# Changing a minibinder against an EthD domain-containing protein

The target is an EthD domain-containing protein from an Actinomycetes bacterium.

Target sequence: MICFLSARRLKPGAFDDFRRAWEPERWPPEAIRAYHLSSPDDENLVVSFGLYEGGLADRERIRDGHGDDAGRLNRIADHVEETLLEGVFEVVEEVEPAGA

Starting binder: MSRREEILERAREAFRRKDEVYRENPNAGSDELSGLQMDLMGEVYMHLNRGDLDEAEEYLEEAEEAADELIEKFS

Co-folded model of the target and the binder:
């Protein structure tokens, strides 16, 4: 399982525009789910991540499987003040709560 | 400033430079160097989390180089 994660500070009031620019053309079959997280203490901070079946060796194919056009990252960047973190991560552990 | 804090600050600068390329160049986001830089940054954070500062910095240097190449390609 791998995770594509970004933490961004958006321009003030830009979440709806960012969310529209962020939307991929499609989801590859490896896609499990994705999240956008916000902070009550920093209204413009957004953490976005997606979880995918597969390993790090699959990351390029999985990335390409969204079918995104060349302008997608340009459109996202228009609404971003600062990218704080961005990367592809291997999920090294999933923790099941007791009694699952 | 600690070595860990210096690595994190350099990572933020590399992201800032990449974001500027994307703002100015609609086709930069689909380039192979954008994907490579993202892959390398994942390694930076994983090694920082393990306390492996030498490895984290080696990956960061590669990520900075990928960002520099992206900038030069689309300048």

All structures here are predicted, and every verdict on binding is calculated from them rather than measured.

## Y22->H

This mutant ranks about level with the starting design, which remains the baseline. Like tyrosine, histidine in the binder's first helix rests against target L73 and hydrogen-bonds to N74 through its backbone, although binder R23 loses contact with target A77. A smaller ring apparently does the same job.

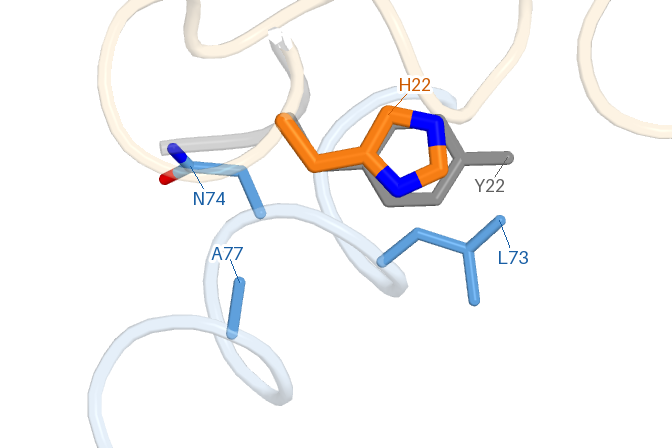
Y22->H near target L73, N74 and A77, with the old side chain gray, the new one orange and target residues blue. The close-ups each come from a single predicted structure, whose polar contacts are dashed; the description keeps to bonds found in a majority of the models.

## S30->G

The mutant ranks higher and becomes the baseline. Serine in the binder's loop lies against target A70, whereas glycine only grazes it. Reduced contact doesn't explain the gain, though glycine's flexibility might help the loop settle.

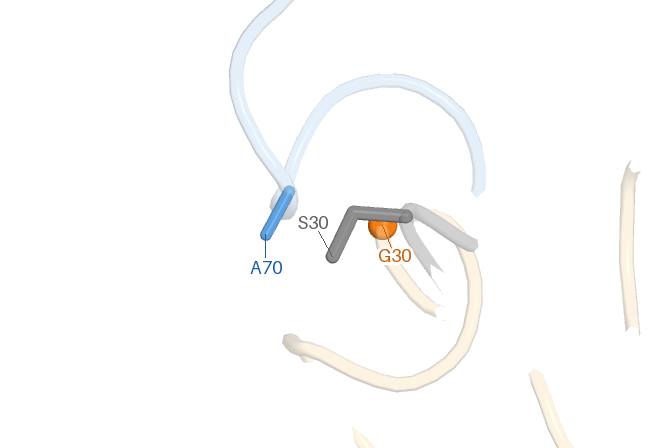
S30->G beside target A70.

## M38->F

This change is predicted to weaken binding sharply and is dropped. M38, on the binder's second helix, nestles against target strand residues F4, E86, G87 and V88. With phenylalanine, the complex cannot be modelled reliably. A rigid ring may not fit where flexible methionine does.

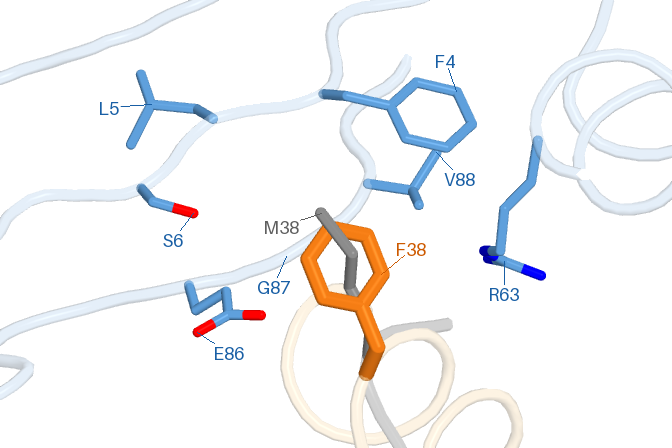
M38->F with target F4, R63 and E86 to V88.

## D39->Y + M41->R

By the model, this mutant is far less likely to bind. Binder D39 forms salt bridges with target R59 and R63, while M41 just brushes target E86. The mutant's placement is uncertain. Losing the acid is a plausible cause, but the changes are not separated.

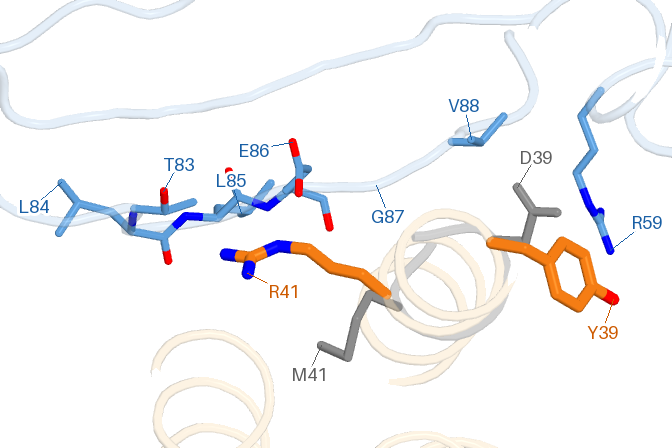
D39->Y + M41->R overlaid on the baseline pose, with target R59 and T83 to V88.

## F15->Y + R16->I + Y22->T

The trio ranks far worse, with no dependable docking. In the baseline's first helix, F15 covers the target strand from T83 to E86, R16 pairs with target E82, and Y22 meets target L73. An added hydroxyl, a lost charge or a shortened side chain could each be responsible.

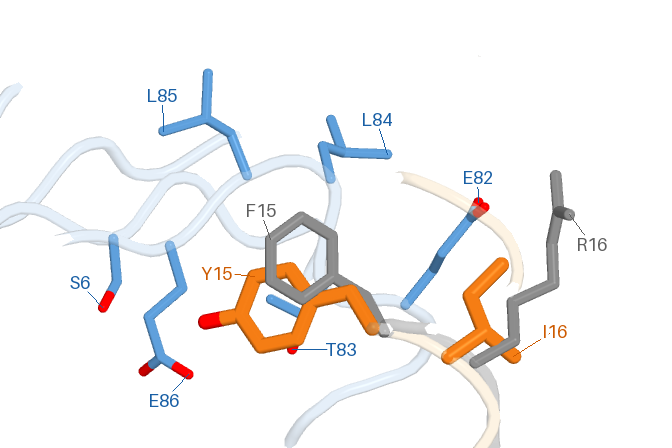
F15->Y + R16->I overlaid on the baseline pose, with target S6 and E82 to E86.

## F15->W

Tryptophan is greatly inferior by the score, so the baseline stands. Phenylalanine's fit along target T83 to E86 gives way to an unresolved binding mode, suggesting too little room for a double ring.

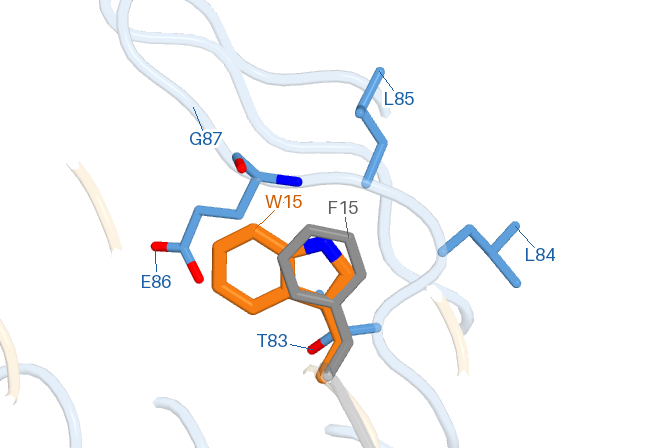
F15->W against target T83 to G87.

## F15->L + E43->Q + Y45->L

Predicted binding is essentially unchanged, and the baseline is retained. Binder L15 keeps target T83, L85 and E86 but lets go of L84. On the second helix, L45 meets target L85 and F89 as tyrosine did, Q43 gives up glutamate's salt bridge to target R59, and M41 settles against target E86. Neither ring seems essential, although gains and losses could be cancelling.

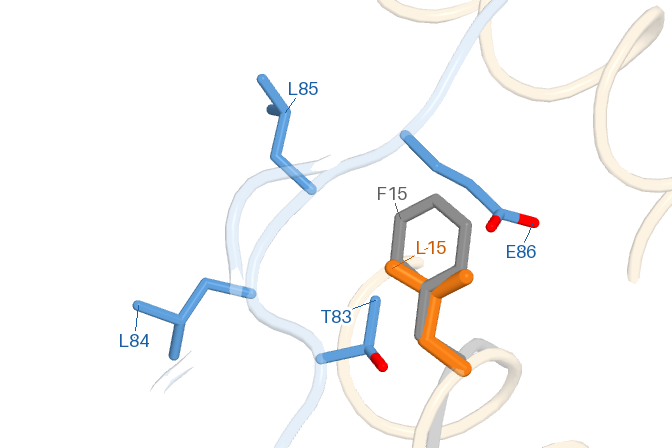
F15->L against target T83 to E86.

## F15->M + M38->N + E43->S

This combination ranks much lower and yields no trustworthy complex. It alters the binder's contact with target T83 to E86, puts a polar amide where M38 meets target F4 and V88, and removes the acid facing target R59. The amide seems poorly suited to those greasy neighbors, but it is not tested alone.

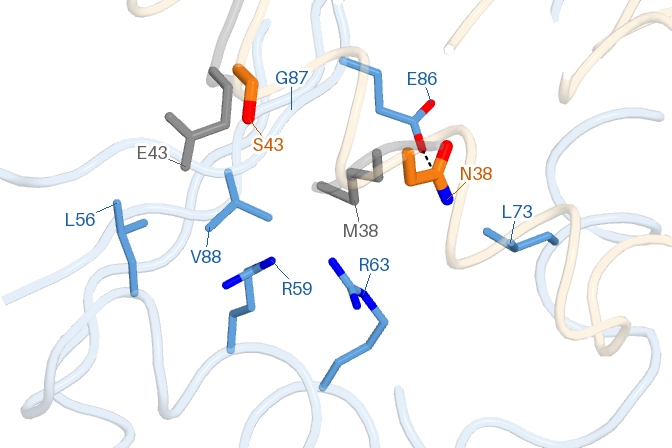
M38->N + E43->S with target R59, R63 and E86 to V88.

## Y45->M + M46->V

A large drop in predicted binding rules this pair out. Binder Y45 touches target L85 and F89, and M46 touches L56 and F89; the mutant's contacts cannot be established. Since leucine is tolerated at 45 in an earlier combination, short, branched valine at 46 is a suspect, though an unproven one.

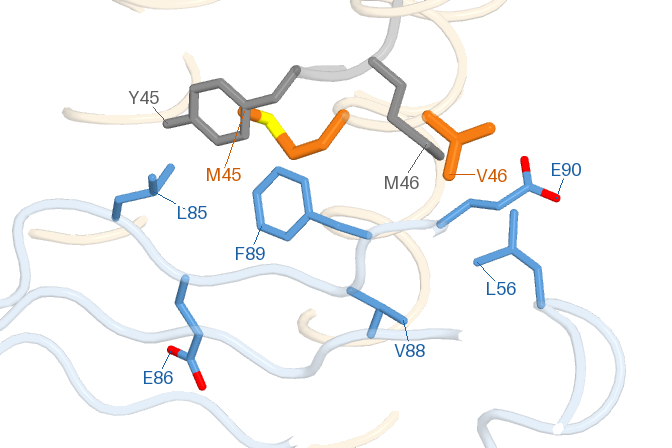
Y45->M + M46->V with target L56, L85 and F89.

## D39->T

The mutant ranks worse and is set aside. Neutral threonine cannot reproduce aspartate's salt bridges to target R59 and R63, and the docking becomes doubtful. As a lone change, it is the clearest hint that these helical arginines favor a negative partner here.

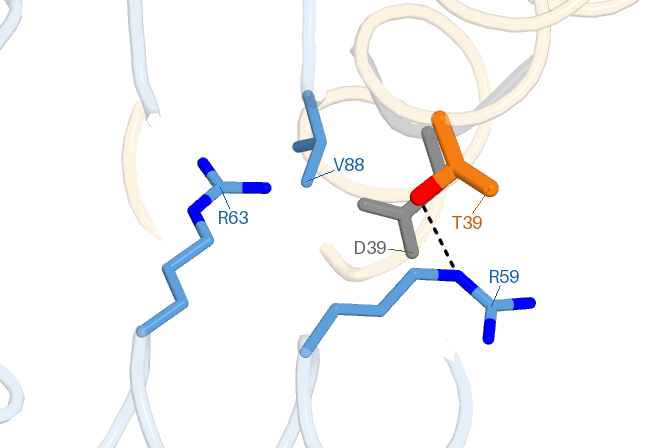
D39->T near target R59, R63 and V88.

## R12->Y + Y22->N

These changes make binding much less likely, by the model, and leave the arrangement unclear. Tyrosine forfeits the salt bridge from R12, on the binder's first helix, to target E82. Asparagine offers target L73 less nonpolar surface than Y22 does. Either could matter.

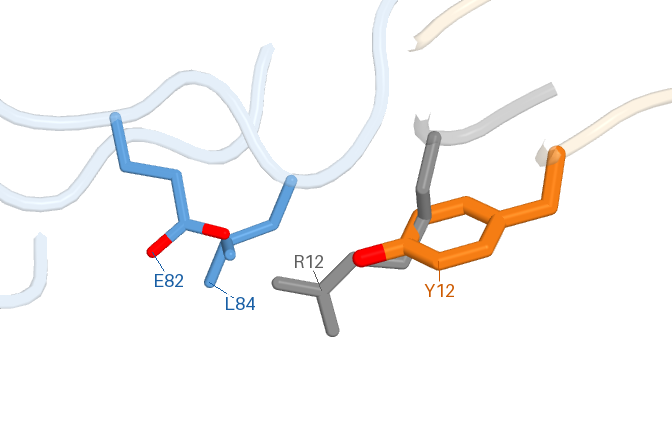
R12->Y beside target E82 and L84.

## Y22->W + P26->Q + Y45->H

By the score, this mutant is far inferior, and no convincing complex emerges. It adds bulk beside target L73, replaces a binder loop proline that skims target A70, G71 and N74, and puts a more polar ring by target L85 and F89. The blame cannot be apportioned.

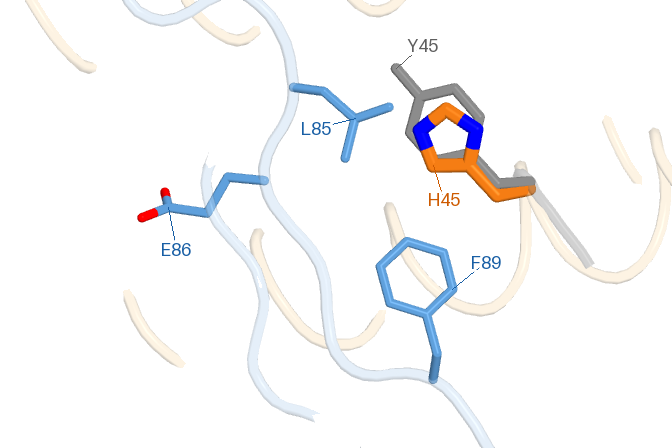
Y45->H overlaid on the baseline pose, with target L85, E86 and F89.

## F15->W + R23->P + D39->A

The mutant ranks far lower, without a reliable placement. W15 already fares badly alone, and A39 cannot pair with target R59 and R63. Binder R23 normally touches target A77 and hydrogen-bonds to the backbone of V80 and E81; proline cannot make those bonds and may distort the first helix.

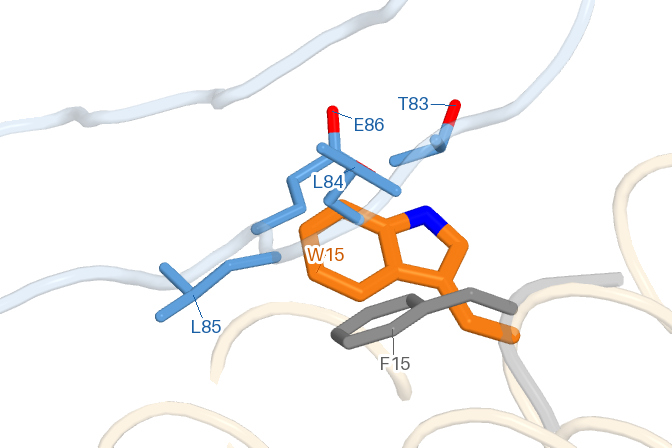
F15->W overlaid on the baseline pose, with target T83 to E86.

## F15->L + Y22->M

This pair is predicted to strengthen binding and becomes the baseline. Binder L15 retains target T83 and L85, releasing L84 and E86. M22 keeps the backbone bond to target N74 but loses L73. Elsewhere in the binder, D19 gains close contact with target T83, the backbones of N25 and G29 bond to target N74, and N27 leaves target A70. Slimmer side chains may let the loop reseat, though neither change can be credited alone.

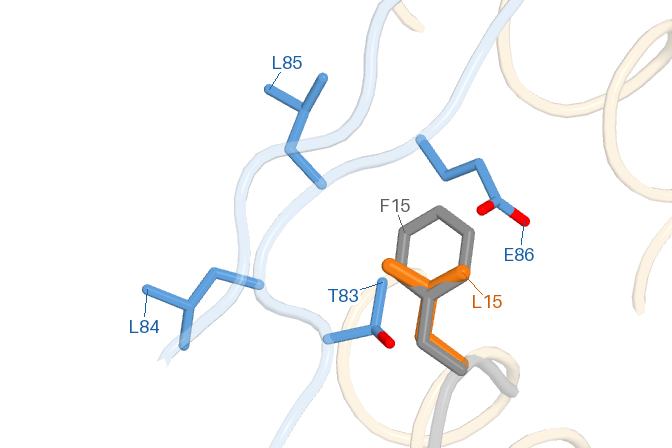
F15->L against target T83 to E86.

## M38->F

On the updated baseline, phenylalanine again ranks far worse. Methionine's contacts with target F4 and E86 to V88 give way to uncertain docking, so the changes in the first helix do not appear to make room for the ring.

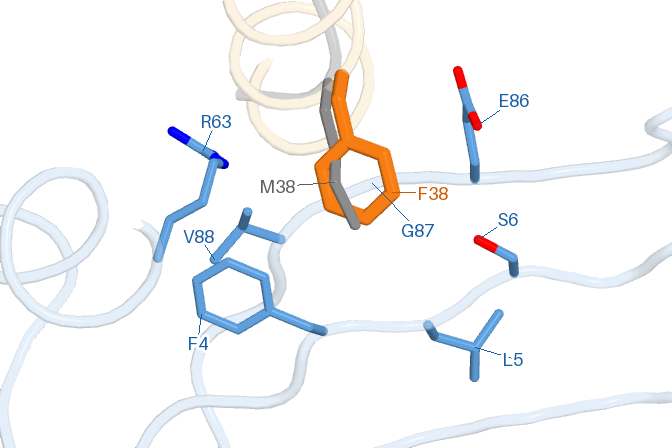
M38->F with target F4, R63 and E86 to V88.

## M38->T

Threonine is predicted to weaken binding severely, so methionine stays. No credible complex forms in the model, perhaps because this short, polar side chain cannot span target F4 and E86 to V88. Together with the phenylalanine results, this suggests that both reach and flexibility matter.

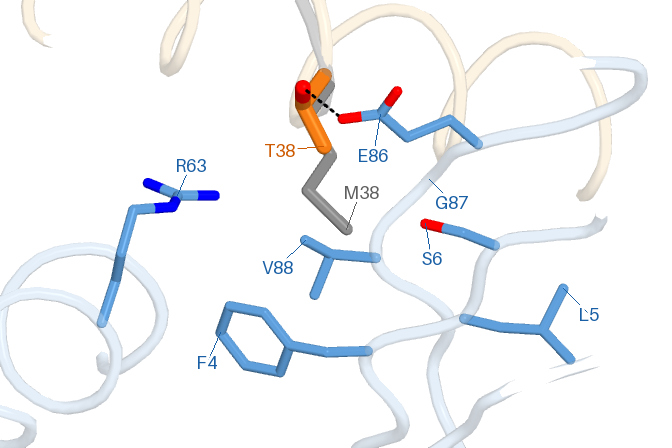
M38->T with target F4, R63 and E86 to V88.

## S34->Q

The mutant is far superior by the score and takes over as the baseline. Serine on the binder's second helix hardly reaches target L73, while the longer glutamine lies against it. Binder M22 also meets L73, R23's backbone bonds to target N74, and N27 returns to target A70. The backbone bonds from binder N25 and G29 to N74, and from G30 to A70, disappear. Better coverage of L73 plausibly outweighs those losses.

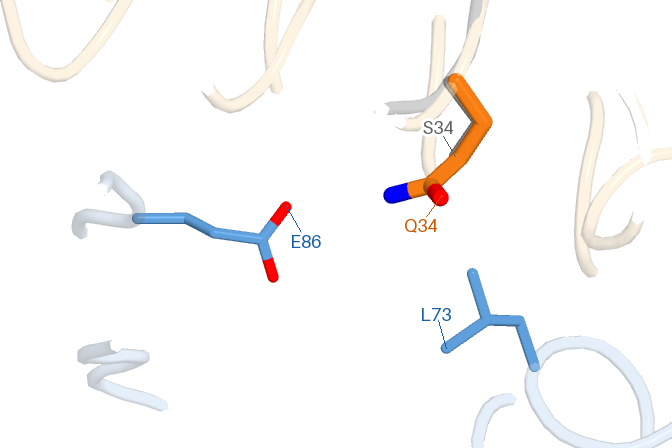
S34->Q with target L73 and E86.

## M22->L + E32->P + V44->T

This mutant ranks better and is carried forward. Binder L22 keeps methionine's contact with target L73 and its backbone bond to N74, and adds A77. The loop bonds from binder N25, G29 and G30 return, while R23's bond to N74 and N27's contact with A70 go. Positions 32 and 44, on the second helix, make no lasting target contact before or after. Leucine's fit is the most direct explanation, but the other changes could help by shaping the binder.

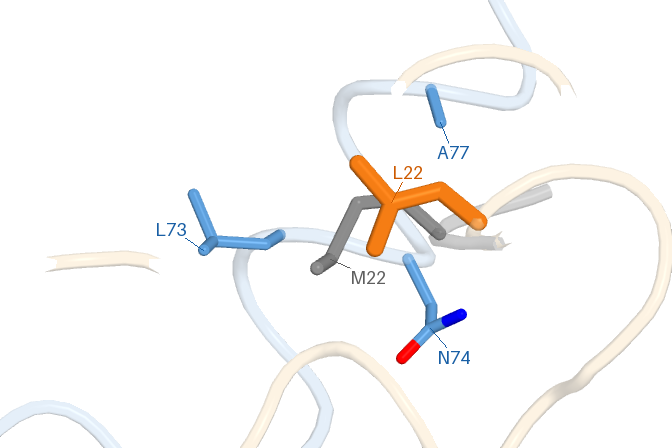
M22->L with target L73, N74 and A77.

## The resulting design

The best design overall carries F15->L + Y22->L + S30->G + E32->P + S34->Q + V44->T. It ranks far higher than the start, and its interface is confidently predicted.

Final binder: MSRREEILERAREALRRKDEVLRENPNAGGDPLQGLQMDLMGETYMHLNRGDLDEAEEYLEEAEEAADELIEKFS

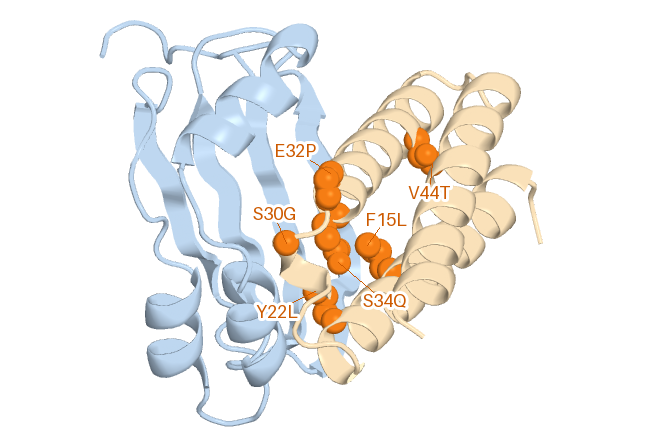
The whole final complex, with the target pale blue, the binder pale orange and side chains that differ from the start as orange spheres.

## What this target wants

The predictions favor moderately sized nonpolar side chains along the target's strands: leucine at binder position 15 against T83 and L85, and methionine at 38 against F4 and E86 to V88. Binder Y45 and M46 cover target F89, with leucine apparently acceptable at 45.

Around target L73, they favor the reach of glutamine at binder position 34, alongside leucine at 22. Glycine is preferred to serine at 30, in a loop whose backbone bonds to target A70 and N74.

Polar partners complete the modelled interface. Binder D39 pairs with target R59 and R63, assisted at R59 by the seemingly more dispensable E43. Binder R12, K18 and R50 meet target E82, E86 and E90 respectively, and D19 hydrogen-bonds to T83, though these pairings are not tested individually.

The clearest things to avoid, by the model, are tryptophan at binder position 15, phenylalanine or threonine at 38, and loss of the acid at 39.